Client: The target is 5-demethoxyubiquinone hydroxylase, mitochondrial; the sequence here may be one domain of it.

Target sequence: MTEGINKPVIDRIIRVDHAGEYGANRIYAGQMAVLGRSAVGPVIQQMWNQEKNHLKKFNELMVAYRVRPTVLLPFWNVAGFVLGAGSALLGKKGAMACTVAVEESISEHYNNQIRTLIEEDPEKYKELLQVIKQFRDEEQEHHDIGLEHDAEAVSRILGWGSWRSRK

Starting minibinder sequence: DDMEILKLMIKIAVKALKYINKIIKEDDDDDDDDDDEVEDKKSIYKMFKSILIKFIEKMIKITANDPDGDEDDLFMLKLFLKQAKSIQ

Here is the predicted structure of the unmutated complex.
């Protein structure tokens, strides 16, 4: 006998996560504007493509749950682009340092959300938990790419998270 | 909700500045004698740091002057400000 879904909690999570992914998208766009033609451009583009999928998913969730986006998006539009471009003006190392910072911050944010939702009621938030766990794992892959430009690092992360859902 | 988004944005920016500072320090230790290139990188870093600090200070002022403002949010903003100012 589960109680109904807590709509204000879901609204907050979707709105905040959408804004976070929107900001990450703008950061990558800024980096591509500076380094897109460089040797690291394909790596940045690959990470950006995955972040576009994250943003697309949260856009879909906003429609499904009728959640309004934050009024801060125009600010993020500019601030994210400037941060991304500025980091890339420092070269490959600057862009990757910014990417690592973005990945760590968003992954930690998602981990906090996962912990909170599991403590409250994991069956009540099952769909949202599945999305957040998947995106957290993908952010951790970007973290490893940002530290080391190596496909082997990505494969070492692939075993995470599945055993938490085995109840 | 807007405050949680702002806190996430500030967290990202602070961490990015910390890691960028590491990169600049590593380049400064390099045998490269191009002082203009090192100085340009330091100038970019200082500009970002100054902008972030001013933004956090503005958010602290807005939050402190808001009668509905949450004291926990004010505490976190002040912590982010301290972190940003402490980056060497």
């Amino acid at each position: 006998m589960t109680e109904g879904i807590n709509k204000p909690v879901i609204d907050r999570i979707i709105r905040v996560d959408h804004a976070g992914e929107y900001g990450a998208n703008r950061i990558y766009a800024g980096q591509m504007a500076v380094l897109g033609r460089s040797a690291v451009g394909p790596v940045i583009q690959q990470m950006w493509n995955q972040e576009k999928n994250h943003l697309k998913k949260f856009n879909e969730l906003m429609v499904a749950y009728r959640v309004r986006p934050t009024v801060l998006l125009p600010f993020w539009n500019v601030a994210g682009f400037v941060l991304g471009a500025g980091s890339a003006l420092l070269g490959k190392k600057g862009a990757m340092a910014c990417t690592v910072a973005v990945e760590e911050s968003i992954s930690e944010h998602y981990n906090n959300q996962i912990r909170t939702l599991i403590e409250e009621d994991p069956e009540k938030y099952k769909e949202l938990l599945q999305v957040i766990k998947q995106f957290r794992d993908e952010e951790q892959e970007h973290h490893d790419i940002g530290l080391e430009h190596d496909a082997e690092a990505v494969s070492r992360i692939l075993g995470w998270g599945s055993w938490r859902s085995r109840k | 909700d807007d405050m949680e988004i702002l806190k996430l944005m500030i967290k990202i920016a602070v961490k990015a500045l910390k890691y960028i500072n590491k990169i600049i320090k590593e380049d400064d230790d390099d045998d490269d004698d191009d002082d203009d290139e090192v100085e340009d990188k330091k100038s970019i870093y200082k500009m970002f740091k100054s902008i972030l600090i001013k933004f956090i200070e503005k958010m602290i002022k807005i939050t402190a002057n808001d009668p509905d403002g949450d004291e926990d949010d004010l505490f976190m903003l002040k912590l982010f400000l301290k972190q940003a100012k402490s980056i060497q």

Every structure and every binding effect we discuss is computed; none has been measured.

Client: The first mutant carries K15G/Y19F/F48A/F55L, two substitutions in the binder's helix 1 and two in helix 2. How does it fare?

Consultant: It is predicted to bind far worse than the starting design, which stays the best design so far. In the start, K15 forms salt bridges with the target's E104 and E108, Y19 hydrogen-bonds to E104 and lies among A97, V100 and A101, F48 rests on V82 and G86, and F55 meets F75. For the mutant, the model offers no dependable placement, so there are no new contacts to compare. All four substitutions trim a side chain, which probably costs contact area, but none can be singled out.

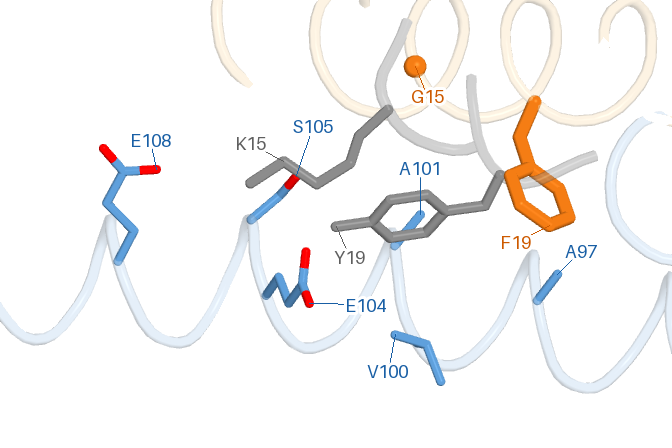
Close-up of K15G and Y19F, with the old side chains in gray, the new ones in orange and the target's A97, V100, A101, E104, S105 and E108 in blue. In every panel, a dashed line is a polar contact in that particular model; a bond that most other predictions lack is treated as absent in the text.

Client: Next is K15R/I24L, both in helix 1. What happens when arginine replaces that lysine?

Consultant: The pair is predicted to improve binding, and both substitutions carry forward. R15 keeps the lysine's salt bridges to the target's E104 and E108 and its place against A101, and adds a hydrogen bond to S105. Arginine has more hydrogen-bonding groups than lysine, which may help here. Position 24 has no steady target contact before or after, though its share can't be excluded. Elsewhere, L8 loses H109 and K11 loses S105.

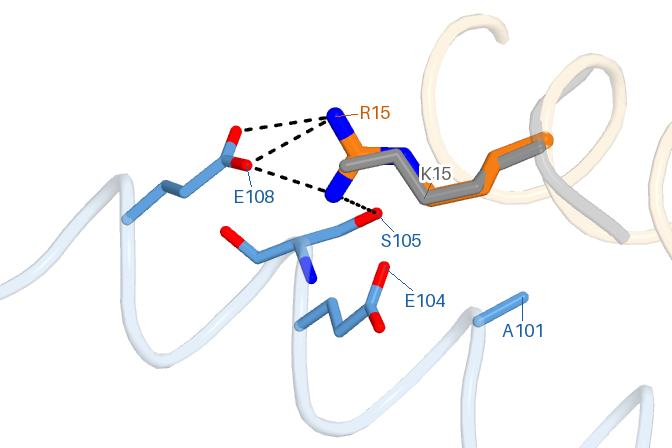
K15R beside the target's A101, E104, S105 and E108.

Client: I23V, by itself, shortens a side chain near the end of helix 1. Better or worse?

Consultant: This mutant is expected to enhance affinity, and V23 joins the best design so far. The contacts don't say why: isoleucine and valine both rest against the target's K93, while L6 loses its contact with L72 and I20 its contact with L90. The smaller side chain is evidently tolerated, but the source of the gain stays open.

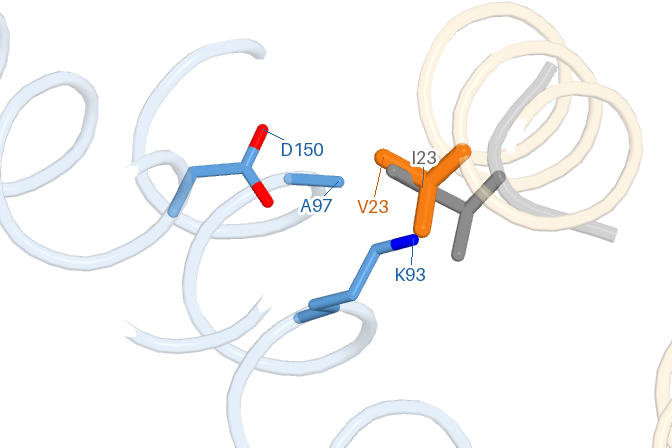
I23V with the target's K93, A97 and D150.

Client: Then I12A, midway along helix 1, also alone.

Consultant: It is predicted to impair binding, so I12 stays. The isoleucine lies against the target's V102, whereas the alanine only grazes A101 and S105. The likely reason is lost greasy surface over V102. L6 regains L72, which doesn't make up the difference.

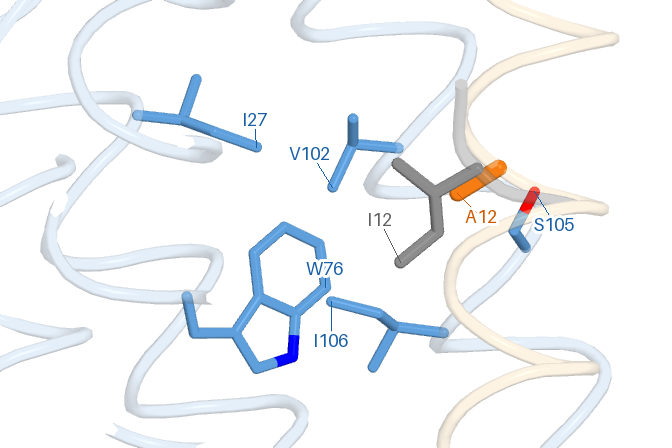
I12A with the target's I27, W76, V102, S105 and I106.

Client: What about R15K/Y19Q, at two helix 1 positions that both face E104?

Consultant: The mutant is predicted to destabilize the complex severely, and neither substitution is kept. In the best design so far, R15 pairs with the target's E104 and E108, and Y19 sits among A97, V100 and A101 while hydrogen-bonding to E104. With lysine and glutamine, the modelled complex has no trustworthy arrangement. Lysine keeps the positive charge, so the loss of tyrosine's aromatic ring is a reasonable suspect, though the two changes aren't separated.

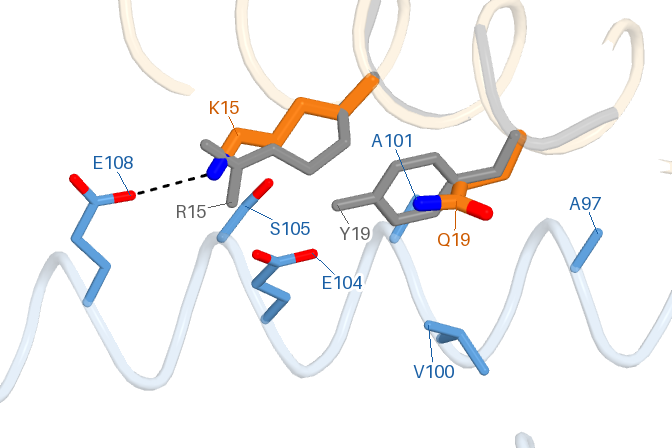
R15K and Y19Q near the target's A97, V100, A101, E104, S105 and E108.

Client: R15Y/I20V/D30V puts an aromatic at 15, trims position 20 and removes a loop acid. The effect?

Consultant: Binding is predicted to be worse, and the best design so far is unchanged. Y15 still lies against the target's A101 and E104 and hydrogen-bonds to E108, but an uncharged tyrosine can't replace arginine's salt bridges to the two glutamates, which probably hurts. V20 touches L90 where I20 touches S87. Position 30 has no steady contact either way. A16 also loses C98, while L6 gains L72 and K11 gains S105. The three substitutions can't be ranked against each other.

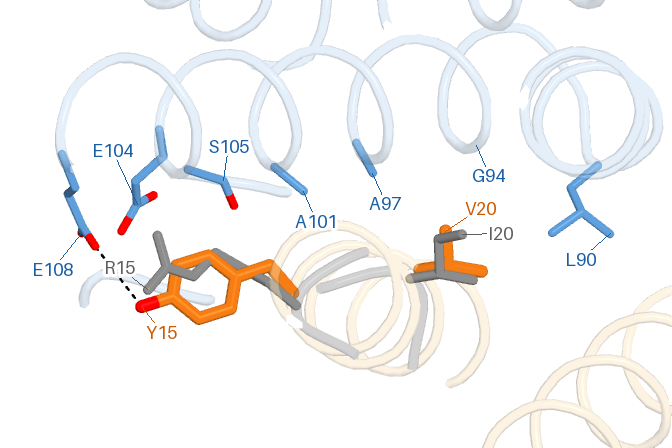
R15Y and I20V beside the target's L90, G94, A97, A101, E104, S105 and E108.

Client: F55K is a single substitution in helix 2, aromatic to charged.

Consultant: It is predicted to diminish binding, so F55 remains. Both side chains rest on the target's F75, so the contact survives in name. Its quality probably doesn't: a phenylalanine suits another aromatic ring, while lysine brings a charge to a greasy spot. A new contact between L6 and L72 doesn't offset this.

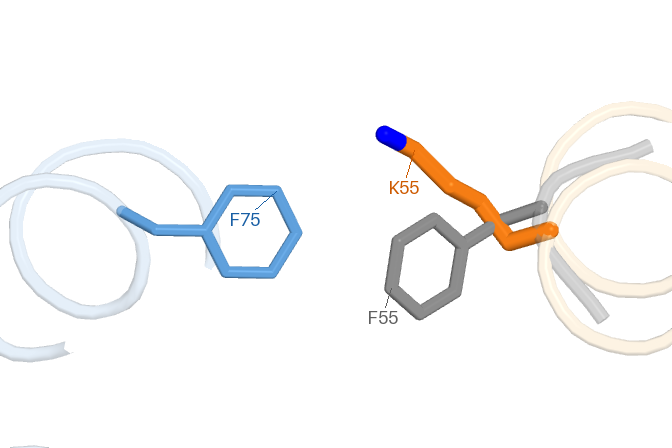
F55K against the target's F75.

Client: And F48L, also alone in helix 2?

Consultant: It is predicted to leave binding about where it was, and it isn't carried forward. F48 covers the target's V82 and G86; L48 keeps G86 only. The binder's D1 gains a salt bridge with R12. Leucine is still hydrophobic, which may be enough at this position.

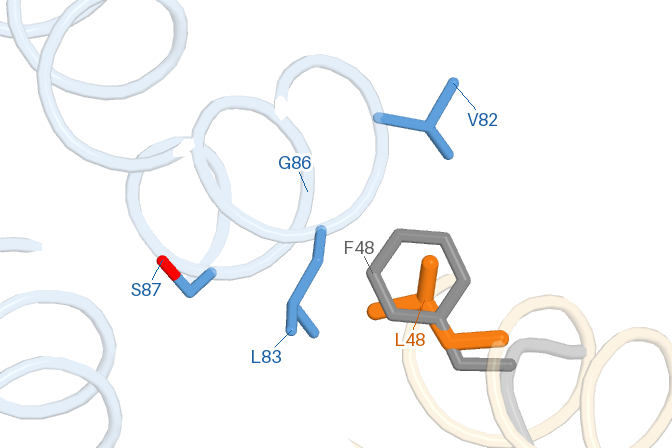
F48L with the target's V82, L83, G86 and S87.

Client: I12W/D27Q enlarges position 12 and removes a charge at 27, both in helix 1. Does that work?

Consultant: The mutant is predicted to bind far worse, and both originals stay. I12 sits against the target's V102, and D27 forms a salt bridge with K93. After the change the model can't settle on a pose. Tryptophan is much bulkier than isoleucine and may not fit, but glutamine also gives up the charge that D27 offers K93, so the blame can't be divided.

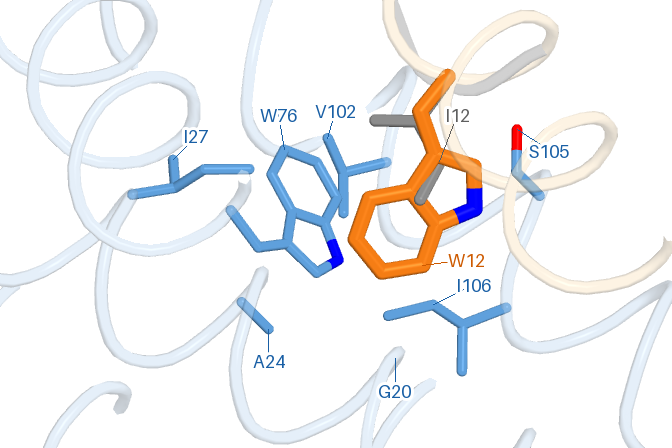
I12W among the target's G20, A24, I27, W76, V102, S105 and I106.

Client: I20M/D27E, again in helix 1, keeps one side chain greasy and the other acidic.

Consultant: Together they are predicted to boost binding, and both carry forward. M20 reaches the target's S87 and L90, where I20 met only S87; methionine's longer, flexible chain may explain that. E27 loses the salt bridge with K93 and only grazes L90, so the gain comes despite that loss. D2 and L6 now meet L72, while R15 gives up its hydrogen bond to S105.

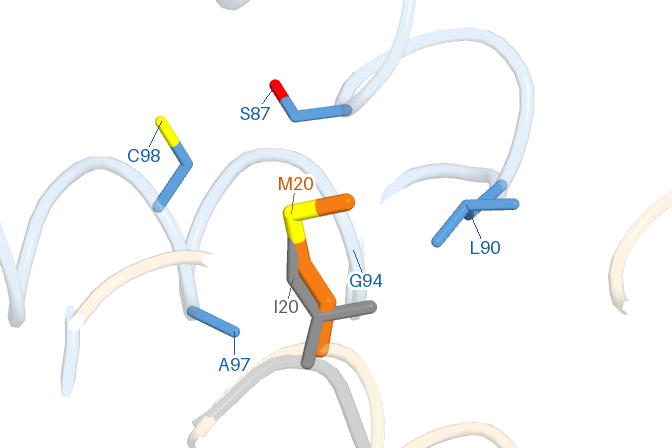
I20M with the target's S87, L90, G94, A97 and C98.

Client: Now D2E/I12W/L24Y/E26Y, four substitutions along helix 1.

Consultant: This one is predicted to destabilize the complex badly, and nothing is retained. Beforehand, D2 hydrogen-bonds to the target's T70 and touches L72, I12 lies on V102, L24 lies on L90, and E26 has no steady contact. Afterwards no pose is reliable. Three of the new side chains are large aromatics, so crowding is plausible, but the mutant doesn't show which one matters.

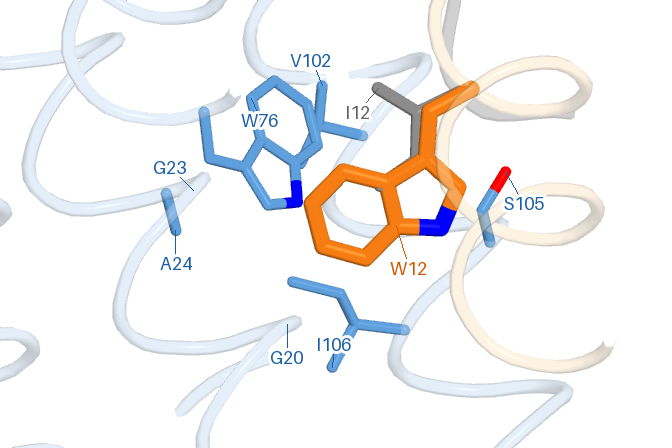
I12W among the target's G20, G23, A24, W76, V102, S105 and I106.

Client: R15K/Y19R returns to the pair facing E104, this time with two basic side chains.

Consultant: It is predicted to impair binding, and R15 and Y19 stay. R19 keeps the target's A97, V100 and A101 and swaps tyrosine's hydrogen bond to E104 for a salt bridge. K15, however, keeps only A101 and E108, losing E104. It looks as though R19 takes over the glutamate that position 15 was using, so little is gained for the lost aromatic ring.

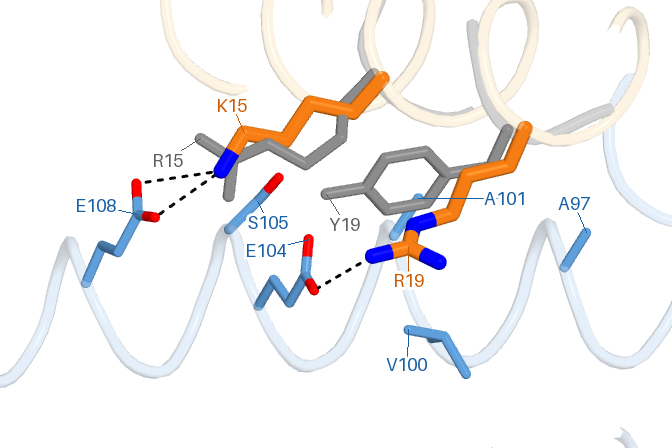
R15K and Y19R with the target's A97, V100, A101, E104, S105 and E108.

Client: D2E/L6I/F48L makes three conservative swaps, two at the start of helix 1 and one in helix 2.

Consultant: The trio is predicted to improve binding, and all three substitutions carry forward. E2 keeps the hydrogen bond to the target's T70 and the contact with L72, and adds V71, perhaps because glutamate is longer than aspartate with the same charge. I6 stays on L72. L48 keeps G86 but not V82. F48L alone made no clear difference earlier, which hints at the other two without proving it.

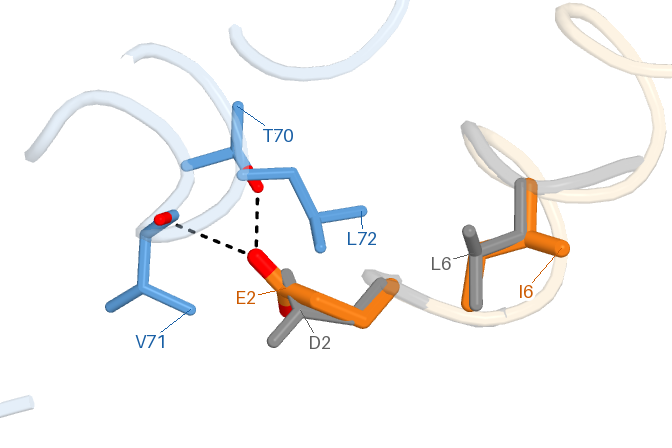
D2E and L6I beside the target's T70, V71 and L72.

Client: K41R/G69A changes a basic residue in helix 2 and a loop glycine. Any effect?

Consultant: Predicted affinity is essentially unchanged, and neither substitution is adopted. Lysine and arginine alike hydrogen-bond to the backbone of the target's L90 and lie against that residue. Both carry a positive charge, so the swap is probably close to neutral. Position 69 has no steady contact before or after.

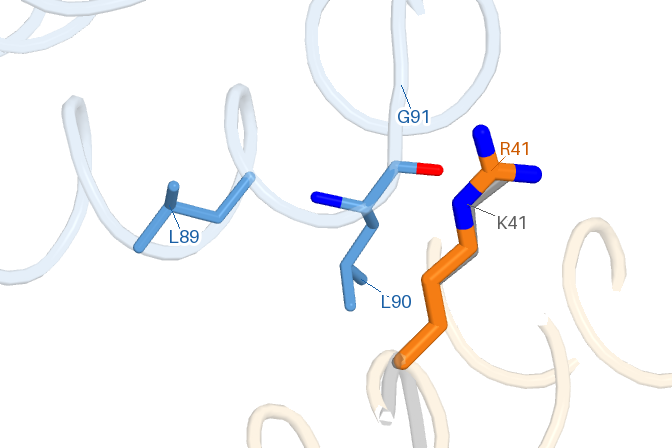
K41R with the target's L89, L90 and G91.

Client: E2R/M9L/Y19R/I44L spans both helices. Where does it land?

Consultant: It is expected to reduce affinity, and the best design so far stands. R2 still touches the target's V71 and L72 but loses the hydrogen bond to T70. L9 keeps F75 and W76. R19 again trades the hydrogen bond to E104 for a salt bridge, and R15 again loses E104, though it regains S105. L44 keeps G86 and L89 but drops L90. Competition between two arginines for E104 is one plausible cost among several.

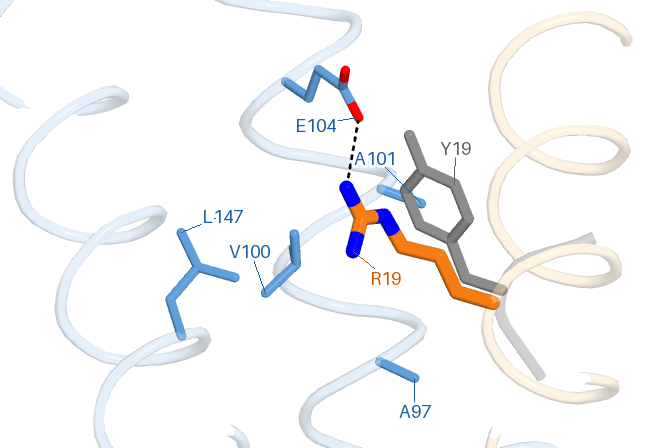
Y19R with the target's A97, V100, A101, E104 and L147.

Client: D1S/D40R/I44V/K46R alters the first residue and three helix 2 positions.

Consultant: The mutant is predicted to stabilize the complex, and all four substitutions carry forward. V44 keeps every contact of I44: the target's G86, L89 and L90. R40 and R46 have no steady contact, like the residues they replace. S1 only grazes V16, where D1 grazed R12, R15 and V16. E4 now forms a salt bridge with R12, possibly because a competing negative charge is gone. E2 loses V71 and L72. The credit can't be split.

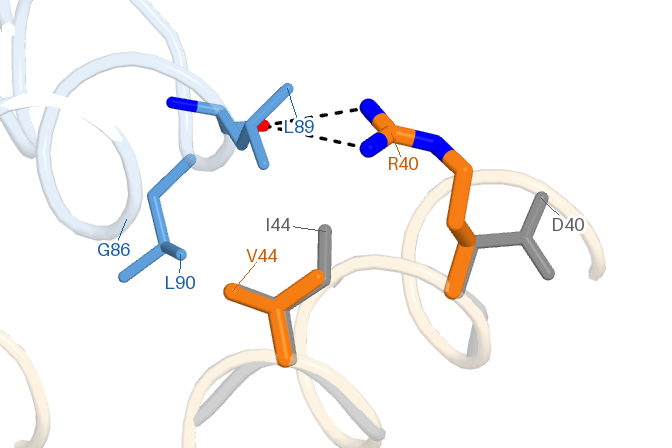
D40R and I44V near the target's G86, L89 and L90.

Client: I12A comes up again, now in this improved background. Same answer?

Consultant: No, this time binding is predicted to hold roughly level, and I12 is kept. A12 only grazes the target's V102 and S105, much as before. I5 gains W76 but loses L72, M9 loses F75, and A16 loses L83. Those contacts don't explain why the loss at 12 is better tolerated here.

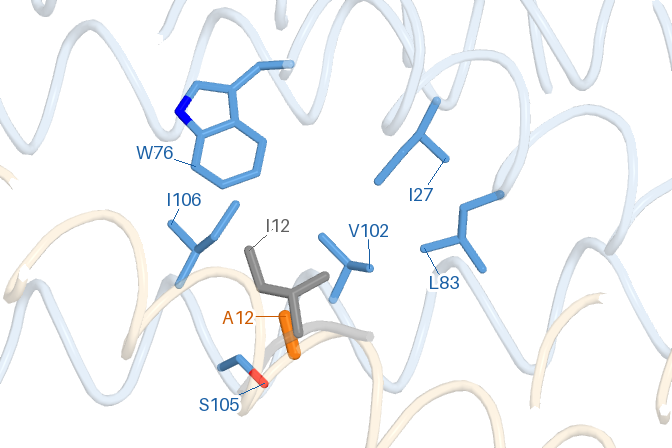
I12A with the target's I27, W76, L83, V102, S105 and I106.

Client: And K41R/G69A/K82S, which adds a helix 3 substitution to an earlier pair?

Consultant: There is no clear predicted change, and the best design so far stays as it is. R41 repeats the lysine's hydrogen bond to the backbone of the target's L90 and its contact there. Positions 69 and 82 have no steady contact in either version, which fits a neutral result.

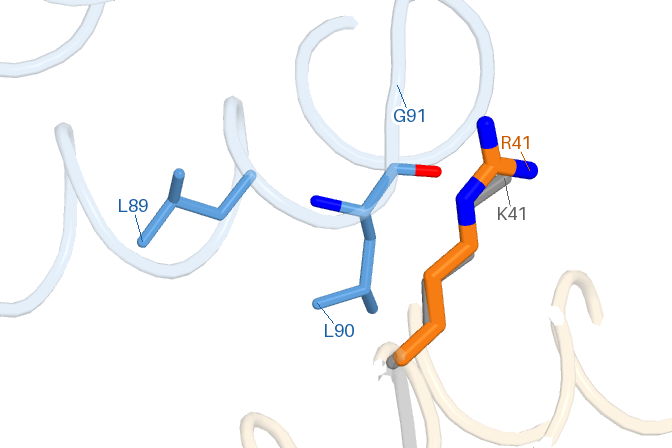
K41R with the target's L89, L90 and G91.

Client: Which design is the overall best, then?

Consultant: The one that took in D1S/D40R/I44V/K46R. Against the start it also carries D2E, L6I, K15R, I20M, I23V, I24L, D27E and F48L, and it is predicted to bind far better.

Final binder sequence: SEMEIIKLMIKIAVRALKYMNKVLKEEDDDDDDDDDEVERKKSVYRMLKSILIKFIEKMIKITANDPDGDEDDLFMLKLFLKQAKSIQ

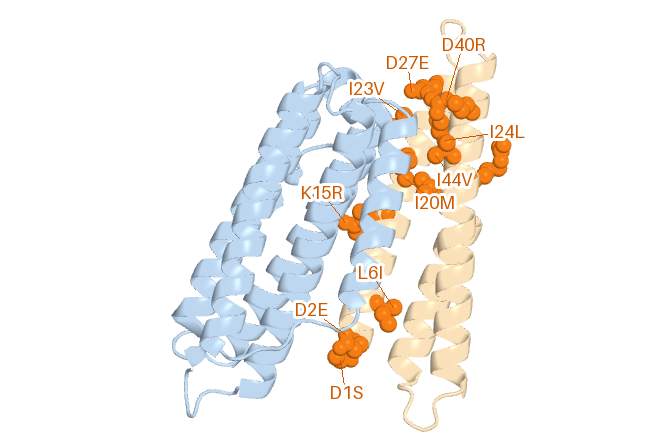
The whole final complex, with the target in pale blue, the binder in pale orange and the side chains that differ from the start as orange spheres.

Client: What does this target want from a binder?

Consultant: The predictions favor a helix 1 that is greasy along its contact face and charged where the target is charged. At 15, a basic side chain suits the target's E104 and E108; arginine is in the best design, and glycine, tyrosine and lysine appear only in weaker mutants, always with other changes. At 19, tyrosine is favored, combining an aromatic ring with a hydrogen bond to E104. Phenylalanine, glutamine and arginine all sit in losing combinations, though never alone.

Client: And the greasy positions?

Consultant: At 12, a medium-sized hydrophobic residue over V102 looks safest: alanine alone is worse in one background and neutral in another, and tryptophan occurs only in two mutants that lose their pose, each with other substitutions. Valine at 23 helps alone, for reasons the contacts don't show. Methionine at 20 belongs to a winning pair. In helix 2, position 55 favors an aromatic against F75, since lysine alone is worse. Leucine serves about as well as phenylalanine at 48, and valine at 44 keeps its contacts with G86, L89 and L90.

Client: Which polar contacts are worth keeping, and what should be avoided?

Consultant: The predictions favor an acid at 2 near T70, an acid at 4 for R12, and lysine or arginine at 41 for the backbone of L90. They argue against charge facing F75, and they advise caution with bulky aromatics in the middle of helix 1 and with changing 15 and 19 together.